# Editing an antibody Fv against a barrier-to-autointegration factor-like protein

Target, barrier-to-autointegration factor-like protein from Gadus (possibly one domain): MATTTKKHADLVSEPLGRKRSDALPGIGNVLGERLVTNGFEKASMVVGQYMVLGKDEVRFNRWLHDTSGANNKQQYDCHKAIKEWTDSYM

Starting Fv (numbered sequentially along each chain, heavy as H: and light as L:, with target residues unprefixed): VH: EVQLVQSGAEVKKPGSSVKVSCKASGGTFRKYAYSWVRQAPGQGLEWMGAILLILDITNYAQKFQGRVTITADESTSTAYMELSSLRSEDTAVYYCARSKEFGSTLDYWGQGTLVTVSS VL: NFMLTQPHSVSESPGKTVTISCTRSSGSIDDRHLQWYQQRPGSAPTTVIYEGNKRPSGVPDRFSGSIDSSSNSASLTISGLKTEDEADYYCQSIDTTPRRVIFGGGTKLTVL

Folding the sequences together gives this model.
Amino acid sequence: MATTTKKHADLVSEPLGRKRSDALPGIGNVLGERLVTNGFEKASMVVGQYMVLGKDEVRFNRWLHDTSGANNKQQYDCHKAIKEWTDSYM
Amino acid sequence: EVQLVQSGAEVKKPGSSVKVSCKASGGTFRKYAYSWVRQAPGQGLEWMGAILLILDITNYAQKFQGRVTITADESTSTAYMELSSLRSEDTAVYYCARSKEFGSTLDYWGQGTLVTVSS
Amino acid sequence: NFMLTQPHSVSESPGKTVTISCTRSSGSIDDRHLQWYQQRPGSAPTTVIYEGNKRPSGVPDRFSGSIDSSSNSASLTISGLKTEDEADYYCQSIDTTPRRVIFGGGTKLTVL
């Protein structure tokens, strides 16, 4: 299984609630601070951006890179978890 | 069948506030985005803001920032829009409308609520 | 943010074809969030085109939508024009940062 950090498992098993953006897989303290600076302090706001971008992996990854500086691995981990969450809860 | 039923028409004085309700039936209330759109007499559609409960997101148009509050009560499947510091130019029909996701088409519209602000 | 510019009014005879434009002022036009609404007097708007070129169930196929990337615009085309098509038409898109809905100014279609 090419997956799963504790962050991933914790995220996909429950509603987002008020989780911070650094609760997202691939998003640590540094990337989380950049997301906060750009108005995306909660994980739900990052998921909201994925939805607004049409659930498109390429567009989301580009936005995540441009907004947070996420590298390819961090983009993959974050997108995978968000996709799985939205597939389950939305 | 999806239906959005809004509260009745209101007449308000300048400086007061109005709170319009929008009760939804059909589907799971928290999974949809609920927008508020107003239309002054003879004018175009103007988006005010939206709420999406499942993501705990509320967004407002810049023009209304500081004067509009959009909330929802999941237990009653009701969205609310409150506009404060009313002026005569706030006279309009106020619509609630539902979309599957933020930015997708507004599939279902309420009947509209006329708010008249007269000095 | 950006504006969506529509002609203020258009008119055409029954049976003919009319096209209503919607030009985005900045940023690229995106079909995923491009809708067209029809509004008759005294009624709430209804969707006639979504996602640039798709029709909801119940909308006749004489309504069509298209995107022209080179002019950064969308078009609503109504062929076989009927008097019942006389209405106001609005295009709508979104801004993604921050998340906001933007309506065009609206076009009054008169069917002579």

Every structure and outcome here was computed, and none was measured.

## Round 1

The edit was L:Arg99→Gln in CDR-L3. The arginine hydrogen-bonded to Gln49 and the Met45 backbone and rested against Val52. In silico, affinity was essentially unaltered, so the starting design remained the baseline. Glutamine kept the Gln49 and Val52 contacts, suggesting that the charge and the Met45 bond were dispensable.

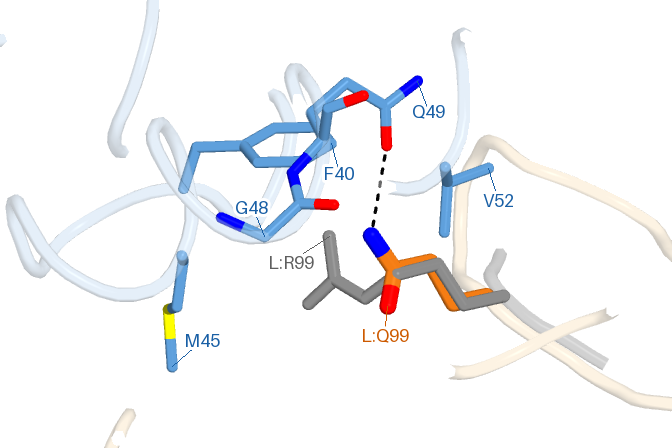
L:Arg99→Gln, with the old side chain gray, the new one orange, and target residues including Met45, Gln49 and Val52 blue. Each close-up shows one of several predicted models, with close polar atoms joined by dashes; the text counts only contacts that most of the models share.

## Round 2

H:Glu101→Trp and H:Phe102→Asp in CDR-H3 accompanied L:Arg32→Asp in CDR-L1. The glutamate lay against Met51 and the phenylalanine against Val52, while the arginine paired with Asp56 beside Arg59. Predicted binding was far worse than the baseline's, and the set was dropped. No reliable pose emerged. Placing carboxylates near nonpolar Val52 and acidic Asp56 may have hurt, but no edit was isolated.

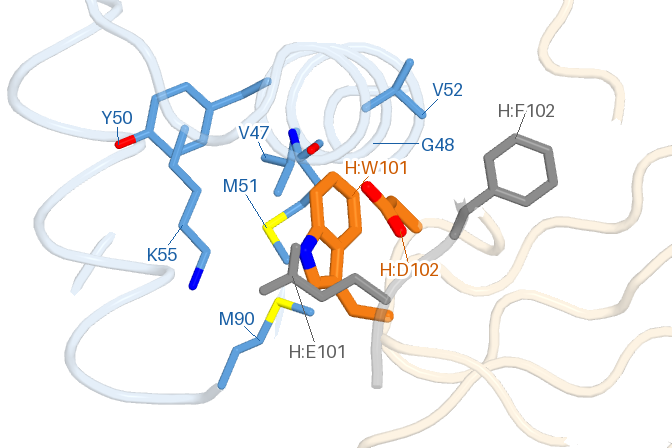
H:Glu101→Trp and H:Phe102→Asp, laid onto the earlier pose near Met51, Val52 and Lys55.

## Round 3

This round combined H:Lys31→Leu in CDR-H1, H:Glu101→Arg, and L:Ile94→Leu in CDR-L3. The old residues respectively grazed Tyr89, leaned on Met51 and brushed Val52. Honestly, the mutant looked like a large step backward in the prediction, and it was discarded. Its placement was uncertain. Repulsion between the new arginine and nearby Lys55 was one possible cause.

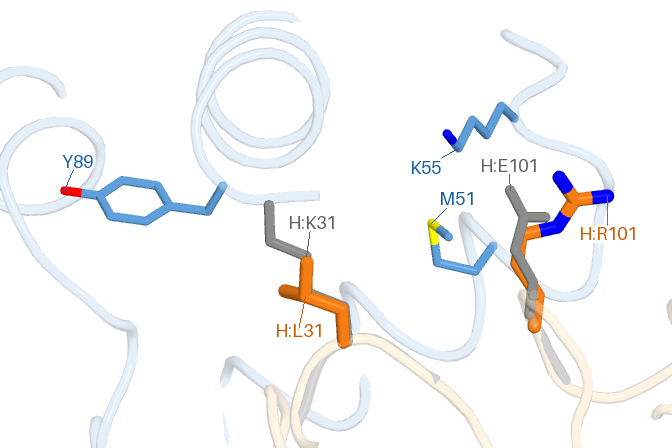
H:Glu101→Arg and H:Lys31→Leu, laid onto the earlier pose beside Met51, Lys55 and Tyr89.

## Round 4

L:Thr97→Pro changed a CDR-L3 residue in light contact with Gln49 and Trp63. In silico, the edit lowered affinity sharply, and threonine stayed. The complex could not be modelled confidently. Such faint contacts hardly explained the loss, so proline's constrained backbone may have distorted the loop.

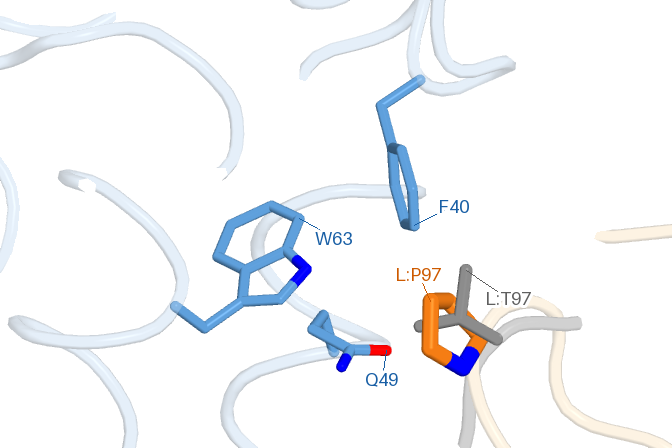
L:Thr97→Pro near Phe40, Gln49 and Trp63.

## Round 5

H:Lys31→Leu was paired with H:Glu101→Tyr and, in CDR-L3, L:Thr96→Ile. The lysine skimmed Tyr89, the glutamate met Met51, and the threonine touched Val52 while its backbone bonded to Gln49. Predicted binding was on par with the baseline, which stood. Those contacts survived, and the isoleucine also reached Leu53. H:Leu31 thus seemed an unlikely sole cause of the loss in round 3.

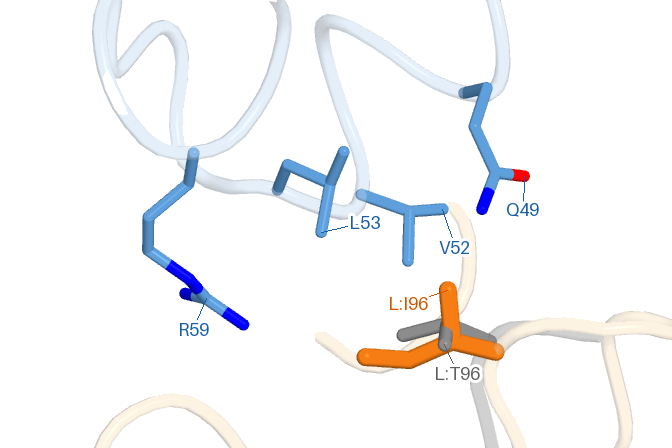
L:Thr96→Ile beside Gln49, Val52 and Leu53.

## Round 6

L:Arg99→Lys replaced the arginine that contacted Met45, Gln49 and Val52. As modelled, the mutant looked like a step backward and was set aside. It gave no dependable pose. Positive charge alone apparently did not suffice, though the contacts did not explain why lysine fared worse than glutamine.

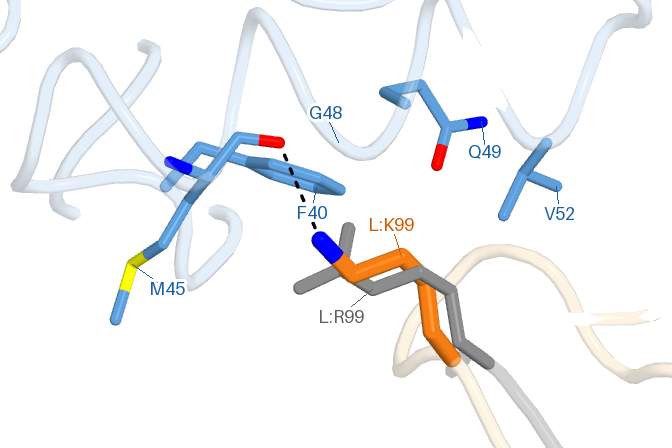
L:Arg99→Lys near Met45, Gln49 and Val52.

## Round 7

H:Leu55→Val shortened a CDR-H2 residue that nestled among Val47, Trp85 and Met90, its backbone bonded to Ser44. Computed affinity fell steeply, so leucine was retained. No convincing complex formed. Valine branches closer to the backbone and probably could not fill this hydrophobic patch.

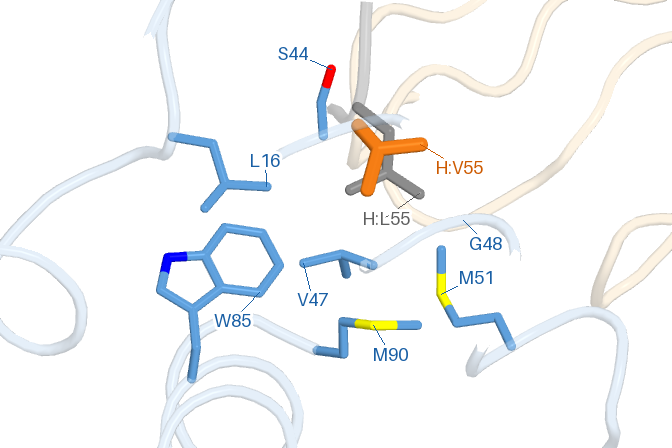
H:Leu55→Val among Ser44, Val47, Trp85 and Met90.

## Round 8

L:Arg32→Val replaced an arginine that formed a salt bridge with Asp56 but also pressed against the like-charged Arg59. Predicted binding was better than the baseline's, and the edit was carried forward.

Valine only brushed Val52, Leu53 and Arg59, but contacts shifted elsewhere. H:Ile54 reached Trp85, H:Glu101 reached Lys55, and L:Asp30 traded its salt bridge with Arg59 for a backbone hydrogen bond. The bonds from L:His33 to the Val52 backbone and from L:Arg99 to Gln49 disappeared. Relief of repulsion and the resettled pose probably outweighed these losses.

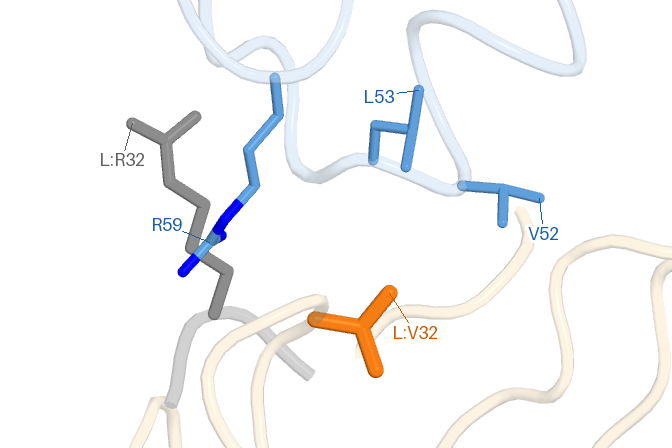
L:Arg32→Val near Val52, Leu53 and Arg59, with the old binder laid onto the new pose.

## Round 9

L:Arg99→Trp replaced an arginine that still touched Val52 and bonded to the Met45 backbone. Honestly, the mutant looked like an improvement in silico, and it became the baseline. Tryptophan kept only the Val52 contact. Its broad ring may have covered that nonpolar surface better, without the cost of partly burying a charge.

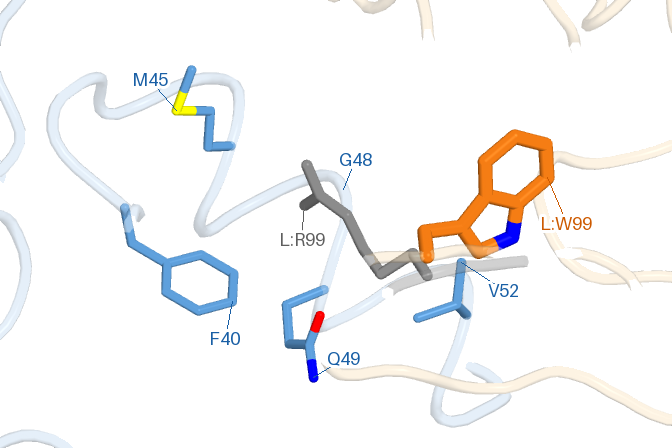
L:Arg99→Trp beside Met45, Gln49 and Val52.

## Round 10

H:Phe102→Pro came with L:Asp31→Gly and L:His33→Leu in CDR-L1. The phenylalanine covered Gly48, Met51 and Val52, the aspartate's backbone bonded to Arg59, and the histidine grazed Gly54 and Arg59. In silico, affinity barely moved, and the baseline stood. Proline held only Met51, glycine kept the backbone bond, the new leucine settled on Gly54, and H:Leu55 gained Met51. Gains and losses may have cancelled.

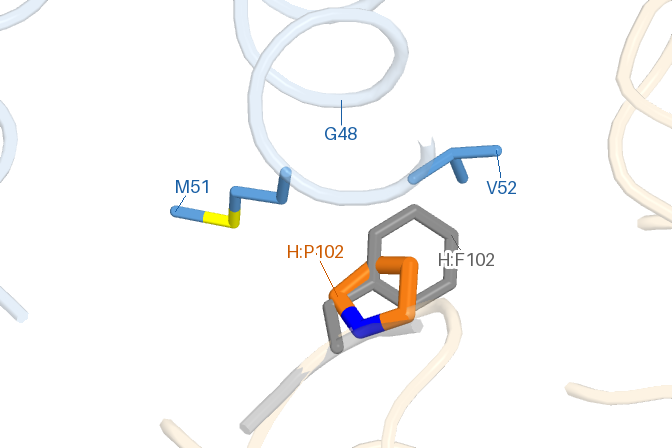
H:Phe102→Pro beside Gly48, Met51 and Val52.

## Round 11

L:Asp31→Gln altered the residue whose backbone bonded to Arg59. Predicted binding was level with the baseline's, so aspartate stayed. Glutamine lost the bond and merely skimmed Leu53 and Arg59, while H:Lys31 gained contact with Met90. Neither the charge nor that bond appeared essential.

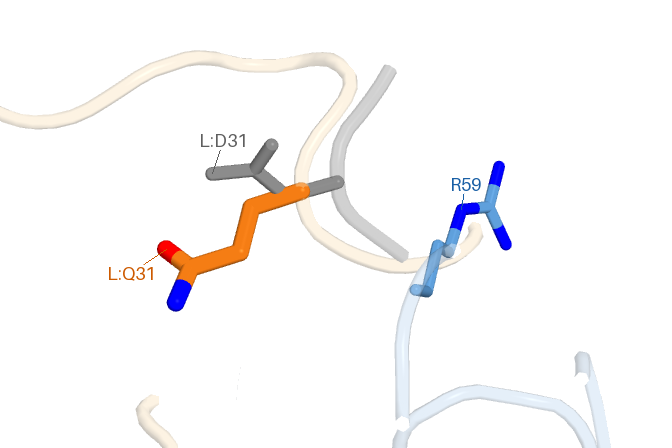
L:Asp31→Gln next to Arg59.

## Round 12

The edits were H:Thr28→Ile in CDR-H1, L:Asp31→Ser and L:Val32→Arg. The threonine had no lasting target contact, the aspartate's backbone bonded to Arg59, and the valine brushed Val52, Leu53 and Arg59. The modelled mutant looked like a step backward and was dropped.

Neither isoleucine nor serine engaged the target steadily. Arginine again paired with Asp56 and crowded Arg59, while L:Asp30 and L:His33 resumed their starting interactions. This fitted the repulsion inferred in round 8, although the other edits could have contributed.

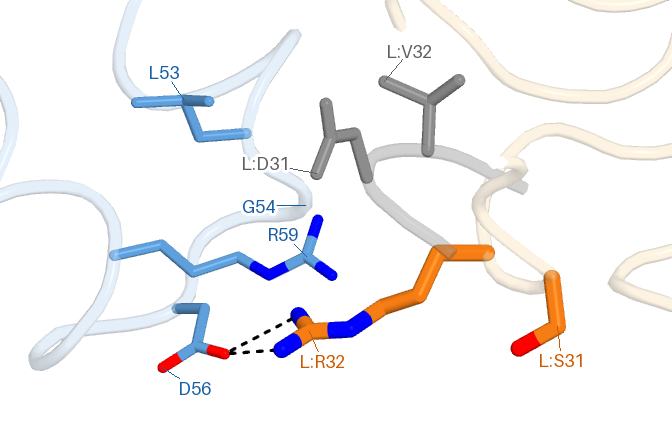
L:Val32→Arg and L:Asp31→Ser near Asp56 and Arg59, with the old binder laid onto the new pose.

## Round 13

L:Asp31→Gly, this time alone, removed the side chain of the residue backbone-bonded to Arg59. In silico, the edit lowered affinity, and it was not kept. Glycine lost steady contact, L:Val32 leaned on Arg59, and L:Asp30 and L:His33 reverted as in round 12. Added flexibility may have let the loop slip toward its earlier arrangement, which the accompanying edits in round 10 perhaps prevented.

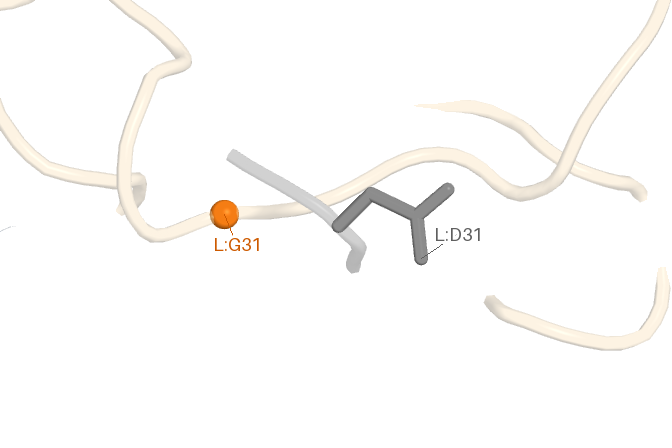
L:Asp31→Gly, with the old binder laid onto the new pose and no target residue close enough to draw.

## Round 14

H:Gly103→Trp enlarged a CDR-H3 residue that only grazed Val52. Predicted binding was worse than the baseline's, so glycine stayed.

Tryptophan spread over Gly48, Met51, Val52 and Met90, and L:Asp31 gained a salt bridge with Arg62. However, H:Phe102 moved from Val52 to Gly54 and Lys55, L:Thr96 lost Val52, and H:Glu101 lost its salt bridge with Lys55. The ring seemingly displaced more useful contacts than it made.

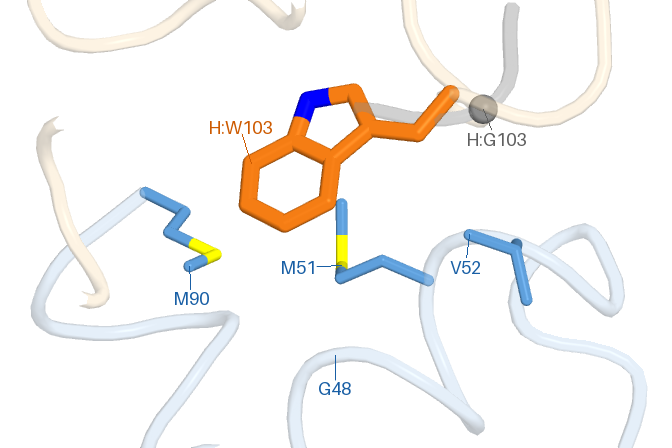
H:Gly103→Trp against Gly48, Met51, Val52 and Met90.

## Round 15

H:Leu52→Phe in CDR-H2 joined H:Glu101→Asp and L:Thr96→Val. The leucine had no stable target contact, the glutamate paired with Lys55, and the threonine touched Val52 with its backbone bonded to Gln49. Honestly, the prediction looked like an improvement, and all three edits entered the baseline.

Phenylalanine reached Met51 and Met90, aspartate kept the salt bridge while touching Met51, and valine held Val52 without the Gln49 bond. H:Leu55 also gained Met51, and H:Ile57 gained Met45. Aromatic rings pack well against methionine, which may have helped, but no edit could be credited alone.

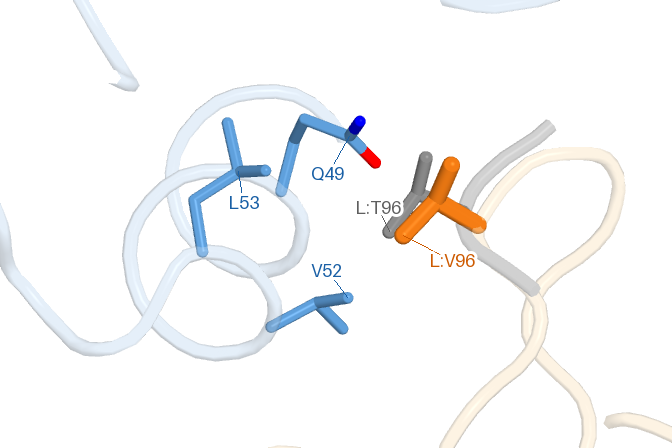
L:Thr96→Val beside Gln49, Val52 and Leu53.

## Round 16

H:Leu55→Ser replaced the leucine lying against Ser44, Val47, Met51 and Trp85, its backbone bonded to Ser44. Computed affinity dropped sharply, and the edit was rejected. The Fv could not be placed reliably. As with valine, the likely problem was too little nonpolar reach, here compounded by a polar hydroxyl.

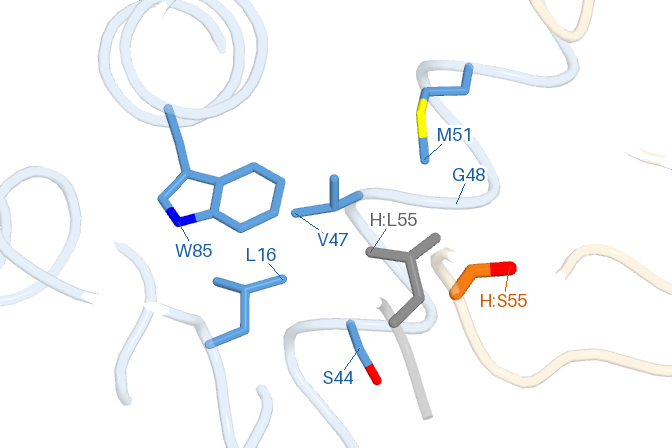
H:Leu55→Ser among Ser44, Val47, Met51 and Trp85.

## Round 17

H:Ala33→Leu, H:Ile57→Met and H:Phe102→Leu changed one residue in each heavy-chain CDR. The alanine had no persistent target contact, the isoleucine rested on Met45, and the phenylalanine by then only skimmed Val52. Predicted binding was better than the baseline's, and the set was adopted.

H:Leu102 fitted against Gly48 and Met51, while H:Leu33 and H:Met57 made no steady contact. L:Thr97 gained Gly39 and Phe40. H:Leu55 lost Val47 and its Ser44 bond, and H:Asp56 lost its backbone bond to Lys42. The Fv may have reseated more snugly, but the individual contributions remained unresolved.

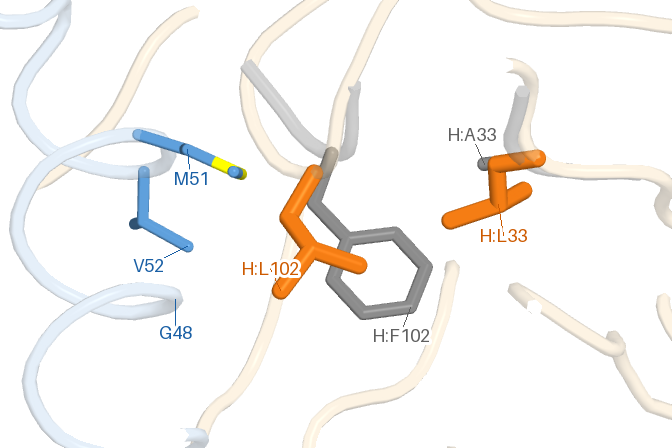
H:Phe102→Leu and H:Ala33→Leu, shown with Gly48, Met51 and Val52.

## Round 18

H:Gly103→Phe added a ring where glycine lightly touched Met51 and Val52. In the prediction, the mutant looked like a large step backward, and it was discarded. No trustworthy pose resulted. Together with the tryptophan result, this suggested that the loop needed glycine's small size or backbone freedom.

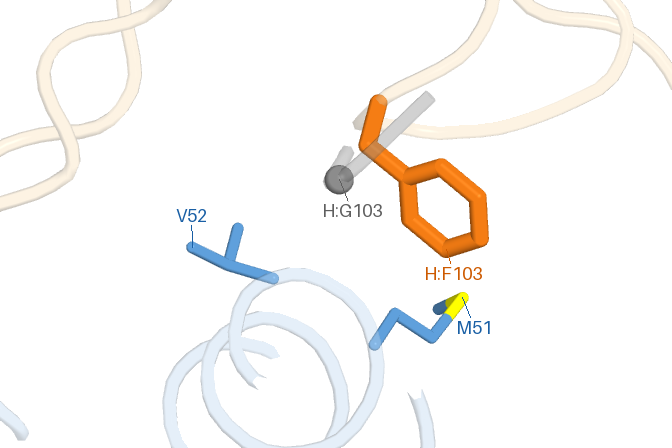
H:Gly103→Phe beside Met51 and Val52.

## The final design and what the predictions favored

The best design came from round 17: VH: EVQLVQSGAEVKKPGSSVKVSCKASGGTFRKYLYSWVRQAPGQGLEWMGAIFLILDMTNYAQKFQGRVTITADESTSTAYMELSSLRSEDTAVYYCARSKDLGSTLDYWGQGTLVTVSS VL: NFMLTQPHSVSESPGKTVTISCTRSSGSIDDVHLQWYQQRPGSAPTTVIYEGNKRPSGVPDRFSGSIDSSSNSASLTISGLKTEDEADYYCQSIDVTPWRVIFGGGTKLTVL

It carried H:Ala33→Leu, H:Leu52→Phe, H:Ile57→Met, H:Glu101→Asp, H:Phe102→Leu, L:Arg32→Val, L:Thr96→Val and L:Arg99→Trp. It was predicted to bind far better than the starting Fv, with a confidently modelled interface.

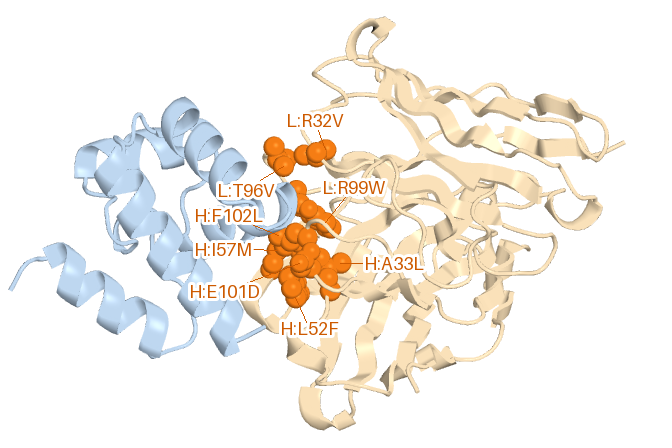
The final complex, with the target pale blue, the binder pale orange and the changed side chains as orange spheres.

The predictions favored nonpolar coverage of the target helix bearing Gly48, Met51 and Val52, along with neighbouring Trp85 and Met90. Leucine at H:55 was the clearest requirement. Aromatic H:Phe52 and aliphatic H:Leu102 joined it around Met51, though both arrived in combined edits. L:Val32 and L:Ile94 covered Val52, L:Thr97 met Gly39 and Phe40, and tryptophan was preferred at L:99. At the charged edge, the favored design offered Lys55 an acidic H:Asp101 and met Arg59 with the backbones of L:Asp30 and L:Asp31.

The predictions disfavored arginine at L:32 beside Arg59, shorter side chains at H:55, bulky rings at H:103, proline at L:97, lysine at L:99 and a lone glycine edit at L:31. Overall, they favored well-fitted hydrophobic side chains and less crowding of like charges, even at the expense of some hydrogen bonds and salt bridges.